# Fitting a nanobody to a SnoaL-like protein

A lone tyrosine sits in a loop of our target, the only aromatic residue at the site explored here. The target is a SnoaL-like domain-containing protein from Geodermatophilus, and the binder is a 118-residue nanobody with three variable loops, CDR1, CDR2 and CDR3.

Target sequence: MASGLALQDIHPAVERTVDDGDVEGFVALYTADACLVGPDGATVVGAEAIREAMTPLFALRGRMTVTTRHVVEVGDLALMSSEWSYTAGDVRLSGITSEVVQRQPDGGWLYVIDHPYAAPASGATAPEAQAPATAGA

Starting nanobody: QVQLVETGGGLVQAGGSLRLSCATSGFTVKDMDMGWYRQAPGKERELVASISRGGSANYADSVKGRFTISRDNAKNTISLEMNSLKPDDTAVYYCNIILLGNIVLDNWGQGTQVTVSS

Computed backbone of the complex, before any changes:
């Protein structure tokens, strides 16, 4: 059974799925209609779309660190924030998140909204970090 | 780790053709969305073509109909066939991985120079 995680286990599960290259386990952390927010603010909606968007990152077989910043639980909703970093050889990505998770009927928690780029990282892999290379021709 | 090596550039007369190749290592191109970019002197790097894992290609308006991006999963390469070249196509050309539809890794190869003379 891949569902039913306690709230405090969500961030460790994100780390584990990335470290294991387990894109299906990662997608299982999201509700069927969940929203993943990209670096430019565009949204990816639904578990299948999230799988498609994330598959290339998992194929790089990098490692992720997620450090919880805060958790605010009110009833069946929790607002979370974390600071994360991802490395795969010389590839480096990072960010500070804004996350909404919801308690499911089975008692476990799943993402409803995941915004990994809520605060811009200083790293070169941030969205539009190469903004001067925008196609305008 | 992740490496990108561009080849196939050179000097060509306007109207001519070139085929660029991107040899990759440290990842499997079949699992990636990939793009070709170019940077002319004094200008910003721009995306000219992309190809998704499913094989869908997209092109900048300035090259549409003249350039063709393709992938060879068996050789772990992507290519850019450039036809009807114009002096405005003169630039250093680079390939790269595209993540999440628009994140470009800051892990560029040396690129390959394309010079189109009139």
């Amino acid at each position: 059974m891949a569902s039913g995680l306690a709230l405090q286990d969500i961030h460790p599960a994100v780390e584990r799925t990335v470290d294991d290259g387990d894109v299906e386990g990662f997608v299982a952390l999201y509700t069927a209609d969940a929203c993943l927010v990209g670096p430019d603010g565009a949204t990816v909606v639904g578990a299948e779309a999230i799988r498609e968007a994330m598959t290339p990152l998992f194929a790089l077989r990098g490692r992720m660190t997620v450090t919880t910043r805060h958790v605010v639980e009110v009833g069946d909703l929790a607002l979370m924030s974390s600071e994360w970093s991802y490395t795969a050889g010389d590839v480096r990505l990072s960010g500070i998140t804004s996350e909404v998770v919801q308690r499911q009927p089975d008692g476990g928690w799943l993402y409803v909204i995941d915004h990994p780029y809520a605060a811009p990282a200083s790293g070169a892999t941030a969205p539009e970090a190469q903004a001067p290379a925008t196609a305008g021709a | 780790q992740v490496q990108l090596v561009e080849t196939g550039g050179g000097l060509v007369q306007a109207g001519g053709s070139l085929r660029l190749s991107c040899a990759t290592s440290g990842f499997t191109v079949k699992d990636m969305d990939m793009g070709w970019y170019r940077q002319a002197p004094g200008k910003e790097r721009e995306l000219v073509a992309s190809i998704s894992r499913g094989g869908s290609a997209n092109y900048a308006d300035s090259v549409k109909g003249r350039f063709t991006i393709s992938r060879d999963n068996a050789k772990n390469t992507i290519s850019l066939e450039m036809n009807s070249l114009k002096p405005d196509d003169t630039a250093v050309y680079y390939c790269n991985i595209i993540l999440l539809g628009n994140i470009v890794l800051d892990n560029w190869g040396q690129g390959t120079q394309v010079t189109v003379s009139s």

Every structure and outcome below is computed, not measured. Residues are numbered sequentially along each chain, without an antibody numbering scheme. Each mutant is built from the current lead, the best design so far, and compared with it. The starting nanobody has no reliably predicted position on the target.

## Mutant 1

Q: Is it true that F27Y, R53S and N102R would leave binding unaffected?

A: No, binding is predicted to drop. The edits add a hydroxyl to CDR1, remove a positive charge from CDR2 and introduce one in CDR3. Neither design docks convincingly, so contacts cannot explain the loss.

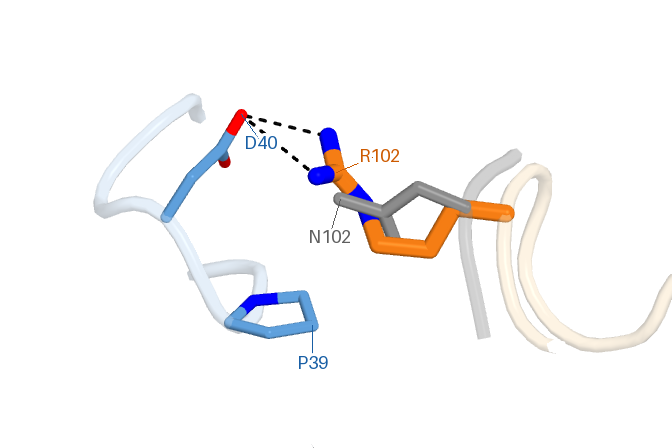
N102R near target Pro39 and Asp40, with the old side chain in gray, the new one in orange and target residues in blue. The close-ups each come from a single predicted structure, whose polar contacts are dashed; the text goes by what most predictions agree on, which may be fewer bonds.

## Mutant 2

Q: Are R53Y, L99Q and L105I likely to hurt the interaction?

A: Yes, they are expected to hurt it. CDR2 gains an aromatic ring, while one CDR3 leucine turns polar and another changes its branching. Their separate effects are unknown.

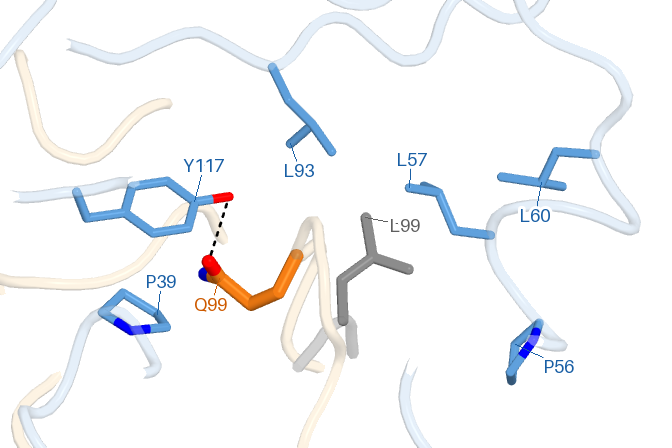
L99Q with target residues including Pro56, Leu57 and Leu60.

## Mutant 3

Q: Would you expect L99R to destabilise the complex?

A: Yes, the modelled complex is less stable. This single edit suggests that CDR3 position 99 suits a hydrophobic side chain better than a long, charged one, though there are no dependable contacts to check.

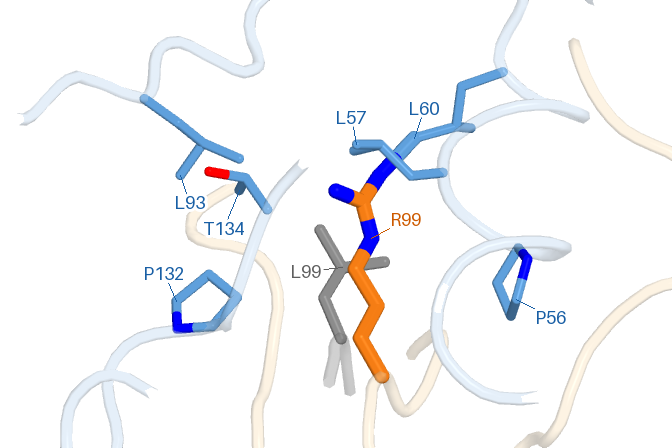
L99R with target Pro56, Leu57, Leu60 and Leu93.

## Mutant 4

Q: Does N102Q affect how the nanobody binds?

A: It doesn't appear to in the prediction. Glutamine keeps the amide at this CDR3 position and extends it by one carbon. The starting design remains the current lead.

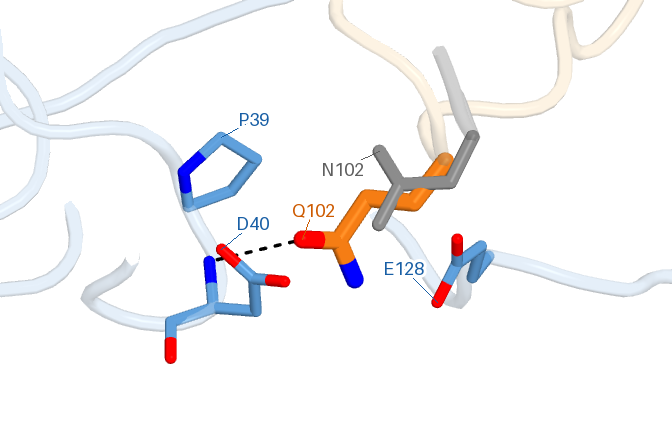
N102Q with target Pro39, Asp40 and Glu128.

## Mutant 5

Q: Does M32F improve binding?

A: No, the computed effect is roughly neutral. Replacing a flexible CDR1 methionine with a rigid ring leaves the docking uncertain, and the edit is not kept.

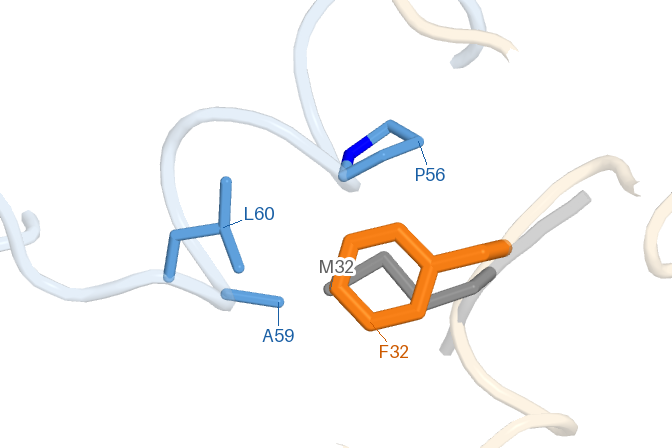
M32F with target Pro56, Ala59 and Leu60.

## Mutant 6

Q: Does the mutant carrying R53K, L100N and I103T lose affinity?

A: Yes, predicted affinity falls. CDR2 keeps its positive charge while two hydrophobic CDR3 residues become polar. Losing that greasy surface may be the cost, but no edit is isolated.

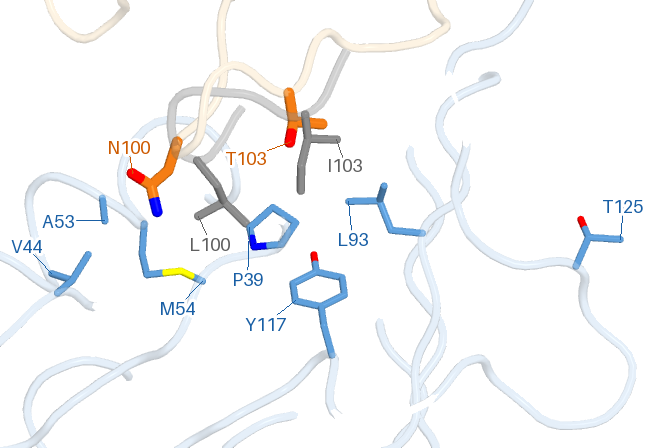
L100N and I103T with target residues including Pro39, Met54 and Tyr117.

## Mutant 7

Q: Is it true that L100Q would leave binding unaffected?

A: Yes, modelled binding is essentially unchanged. The starting design tolerates a neutral amide at this CDR3 position but gains nothing from it, so leucine stays.

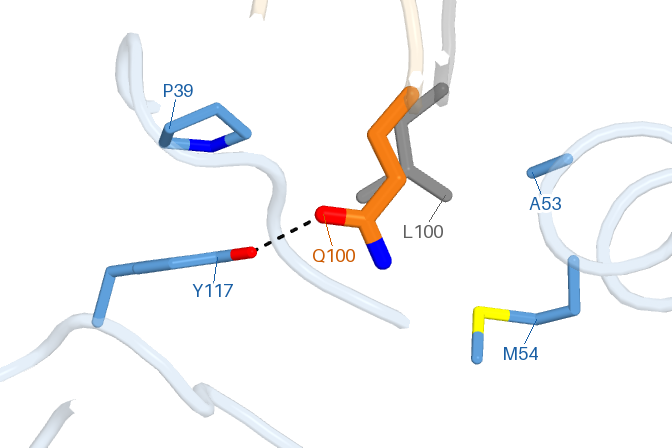
L100Q with target Pro39, Ala53, Met54 and Tyr117.

## Mutant 8

Q: Are L99Y, I103T and D106K likely to hurt the interaction?

A: No, the predicted interaction stays about the same. CDR3 takes on a ring, a small polar residue and a charge reversal. These may each matter little or may cancel out, and none is carried forward.

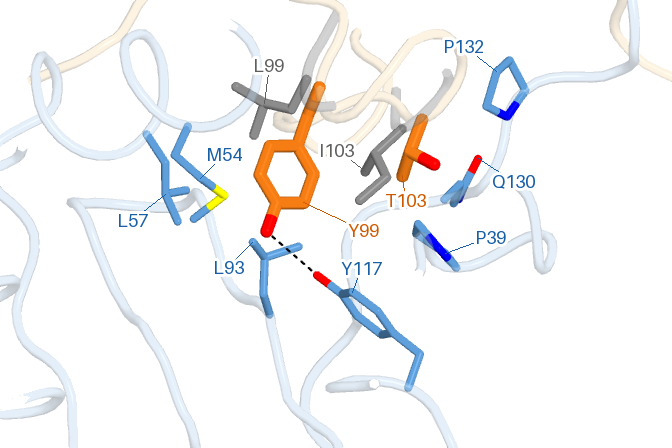
L99Y and I103T with target residues including Pro39, Leu57 and Tyr117.

## Mutant 9

Q: Would you expect I97Y, V104T and L105N to destabilise the complex?

A: No, computed stability is about level. Three aliphatic CDR3 residues give way to side chains that can form hydrogen bonds, yet no clear binding mode emerges. The current lead stands.

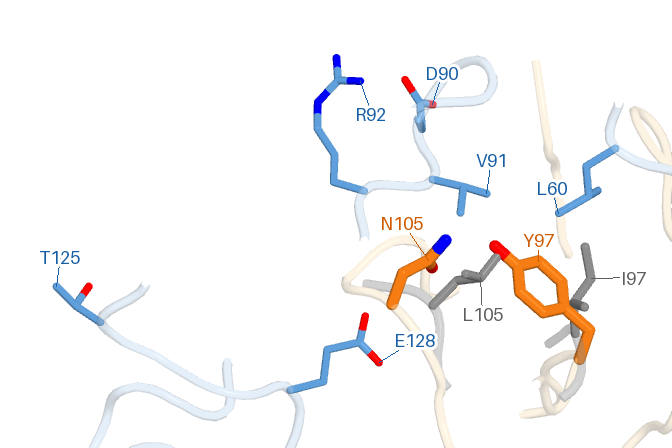
L105N and I97Y with target residues including Leu60, Asp90 and Val91.

## Mutant 10

Q: Does L100E affect how the nanobody binds?

A: It seems to: predicted binding weakens. Glutamate is nearly the same shape as the glutamine tolerated in mutant 7, which points to negative charge as the likely problem at this CDR3 position.

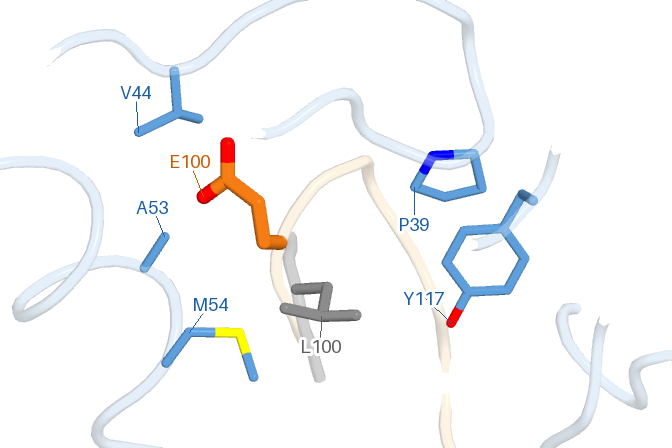
L100E with target Val44, Ala53, Met54 and Tyr117.

## Mutant 11

Q: Do L99S and D106M improve binding?

A: No, they make modelled binding worse. CDR3 trades a leucine for a small polar residue and an acid for a hydrophobic one. The result fits a useful role for binder Leu99, though either edit could be responsible.

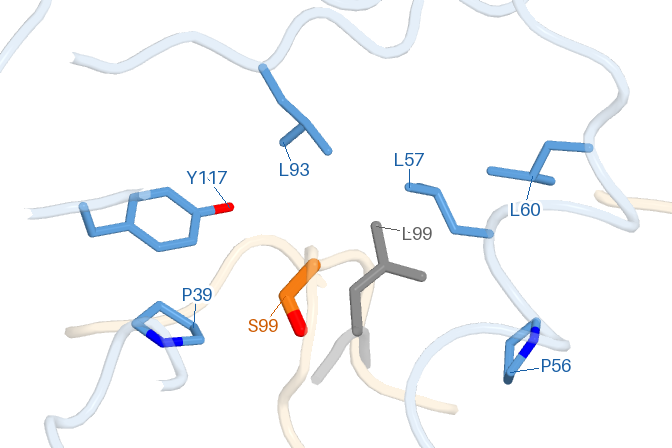
L99S with target residues including Pro56, Leu57 and Leu60.

## Mutant 12

Q: Does the mutant carrying S52T, R53L and N102G lose affinity?

A: No, it gains predicted affinity and becomes the current lead, with all three edits kept. The nanobody now has a credible position on the target. In CDR2, Leu53 rests against the target helix at Glu52, Thr55 and Pro56, while binder Thr52 grazes target Glu52. In CDR3, Gly102 lightly brushes target Pro39 and Pro132.

Leucine plausibly suits the proline ring and threonine methyl group better than arginine does, and glycine may let CDR3 bend more freely. Serine, tyrosine and lysine at binder position 53 all appear in losing mutants, but always with other edits, so leucine cannot take sole credit.

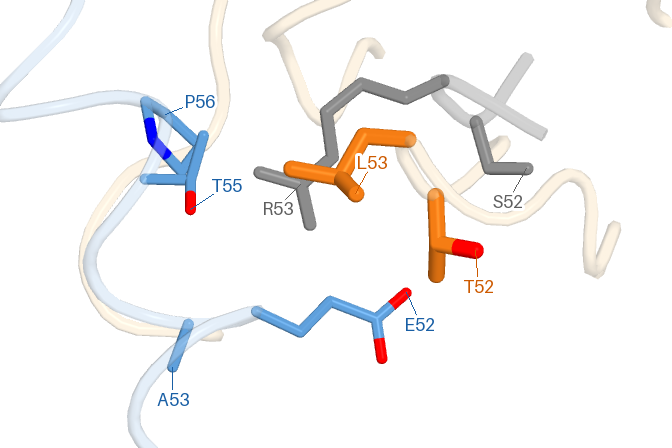
R53L and S52T with target Glu52, Ala53, Thr55 and Pro56.

## Mutant 13

Q: Is it true that N58K, I98S and D106E would leave binding unaffected?

A: No, binding is predicted to drop, and the docking becomes uncertain again. In the current lead, CDR2 Asn58 just reaches target Gly136, CDR3 Ile98 skims target Pro56 and Ala133, and binder Asp106 has no consistent partner. Such faint contacts do not readily explain the loss.

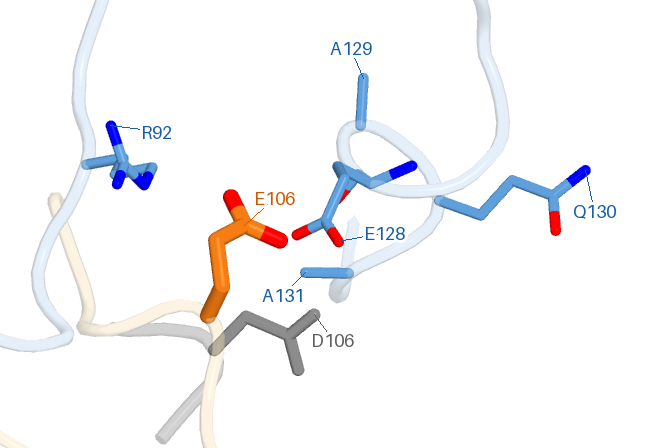
D106E with target residues including Arg92, Glu128 and Gln130.

## Mutant 14

Q: Are L99S and L100I likely to hurt the interaction?

A: Yes, the computed interaction suffers. In the current lead's CDR3, Leu99 nestles against target Pro56, Leu57 and Leu60, and Leu100 lies against target Met54 and Tyr117. The mutant can no longer be placed reliably.

Serine is probably too small and polar to cover that hydrophobic helix face, echoing mutant 11. Isoleucine's different branching may also contribute.

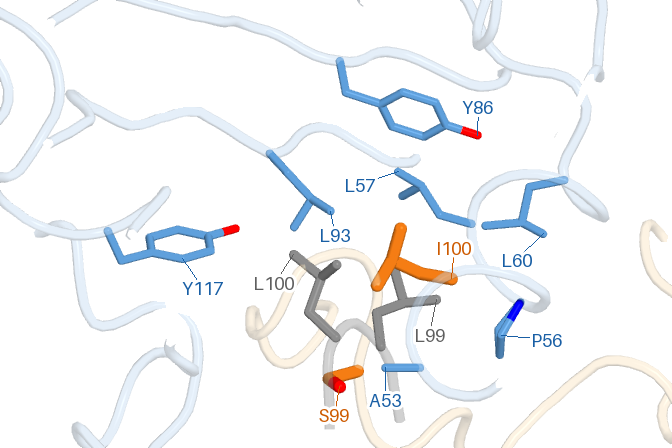
L100I and L99S laid onto the current lead's pose, with target Pro56, Leu57, Leu60 and Tyr117.

## Mutant 15

Q: Do D33N and L100F improve binding?

A: Yes, predicted binding improves greatly, and both edits join the current lead. Where Leu100 meets target Met54 and Tyr117, the new Phe100 presses against target strand residues Leu36, Val37, Gly38 and Val44, plus Ala53 in the helix. A broad, flat ring seems well matched to this nonpolar patch.

In CDR1, Asp33 sits near the similarly charged target Glu52. Neutral Asn33, which only brushes target Pro56, presumably relieves that repulsion. Either edit, or both, may drive the gain.

The nanobody also shifts. Its Asp31 now meets target Thr55, its framework Leu47 meets target Pro132, and its Val104 forms a backbone-to-backbone hydrogen bond with target Glu128. Binder Leu99 loses its packing against target Leu57 and Leu60.

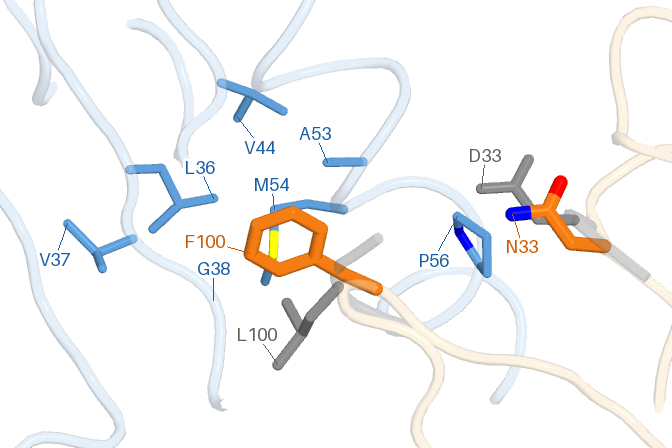
L100F and D33N with target Leu36, Val37, Gly38, Val44, Ala53, Met54 and Pro56.

## Mutant 16

Q: Does V29L affect how the nanobody binds?

A: It seems to: modelled binding improves, and the edit is kept. Neither valine nor leucine at this CDR1 position makes lasting contact with the target. Its neighbour Thr28, however, now packs against target Ala59, bonds to it backbone to backbone, and hydrogen-bonds to target Arg61. Binder Asp31 and Met32 give up their packing against Ala59. The larger leucine probably acts indirectly, by reshaping CDR1.

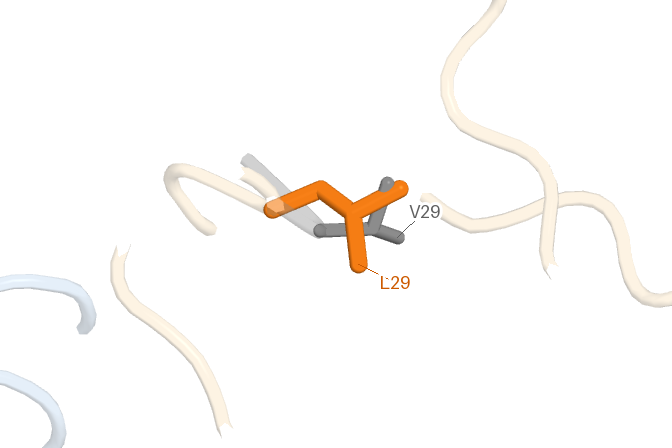
V29L, with no target residue close enough to be drawn.

## The resulting design

Mutant 16 is the best design overall, with a confidently modelled interface and far better predicted binding than the start. It carries V29L, D33N, S52T, R53L, L100F and N102G.

Final sequence: QVQLVETGGGLVQAGGSLRLSCATSGFTLKDMNMGWYRQAPGKERELVASITLGGSANYADSVKGRFTISRDNAKNTISLEMNSLKPDDTAVYYCNIILFGGIVLDNWGQGTQVTVSS

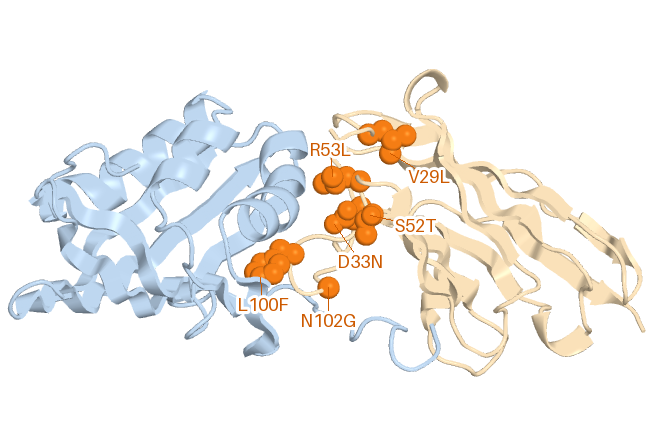
The whole final complex, with the target in pale blue, the binder in pale orange and side chains that differ from the start as orange spheres.

## What this target wants

The predictions favor hydrophobic cover for the target helix around Thr55, Pro56 and Leu60, supplied by binder Phe27, Met32, Leu53 and Leu99, which regains its Leu60 contact in the final model. They also favor a design with an aromatic ring at binder position 100, facing the target strands, and a neutral residue at 33. Further along CDR3, Ile103 covers target Pro39 and Tyr117, and Leu105 meets target Val91.

Backbone hydrogen bonds complete the modelled fit, joining binder Thr28, Gly102 and Val104 to target Ala59, Gln130 and Glu128 respectively. Leucine at binder position 29 appears to support the first of these indirectly.

The clearest things to avoid in the binder, according to the predictions, are arginine at 99 and glutamate at 100. Combined edits also cast doubt on serine at 99 and on an acid at 33, close to target Glu52.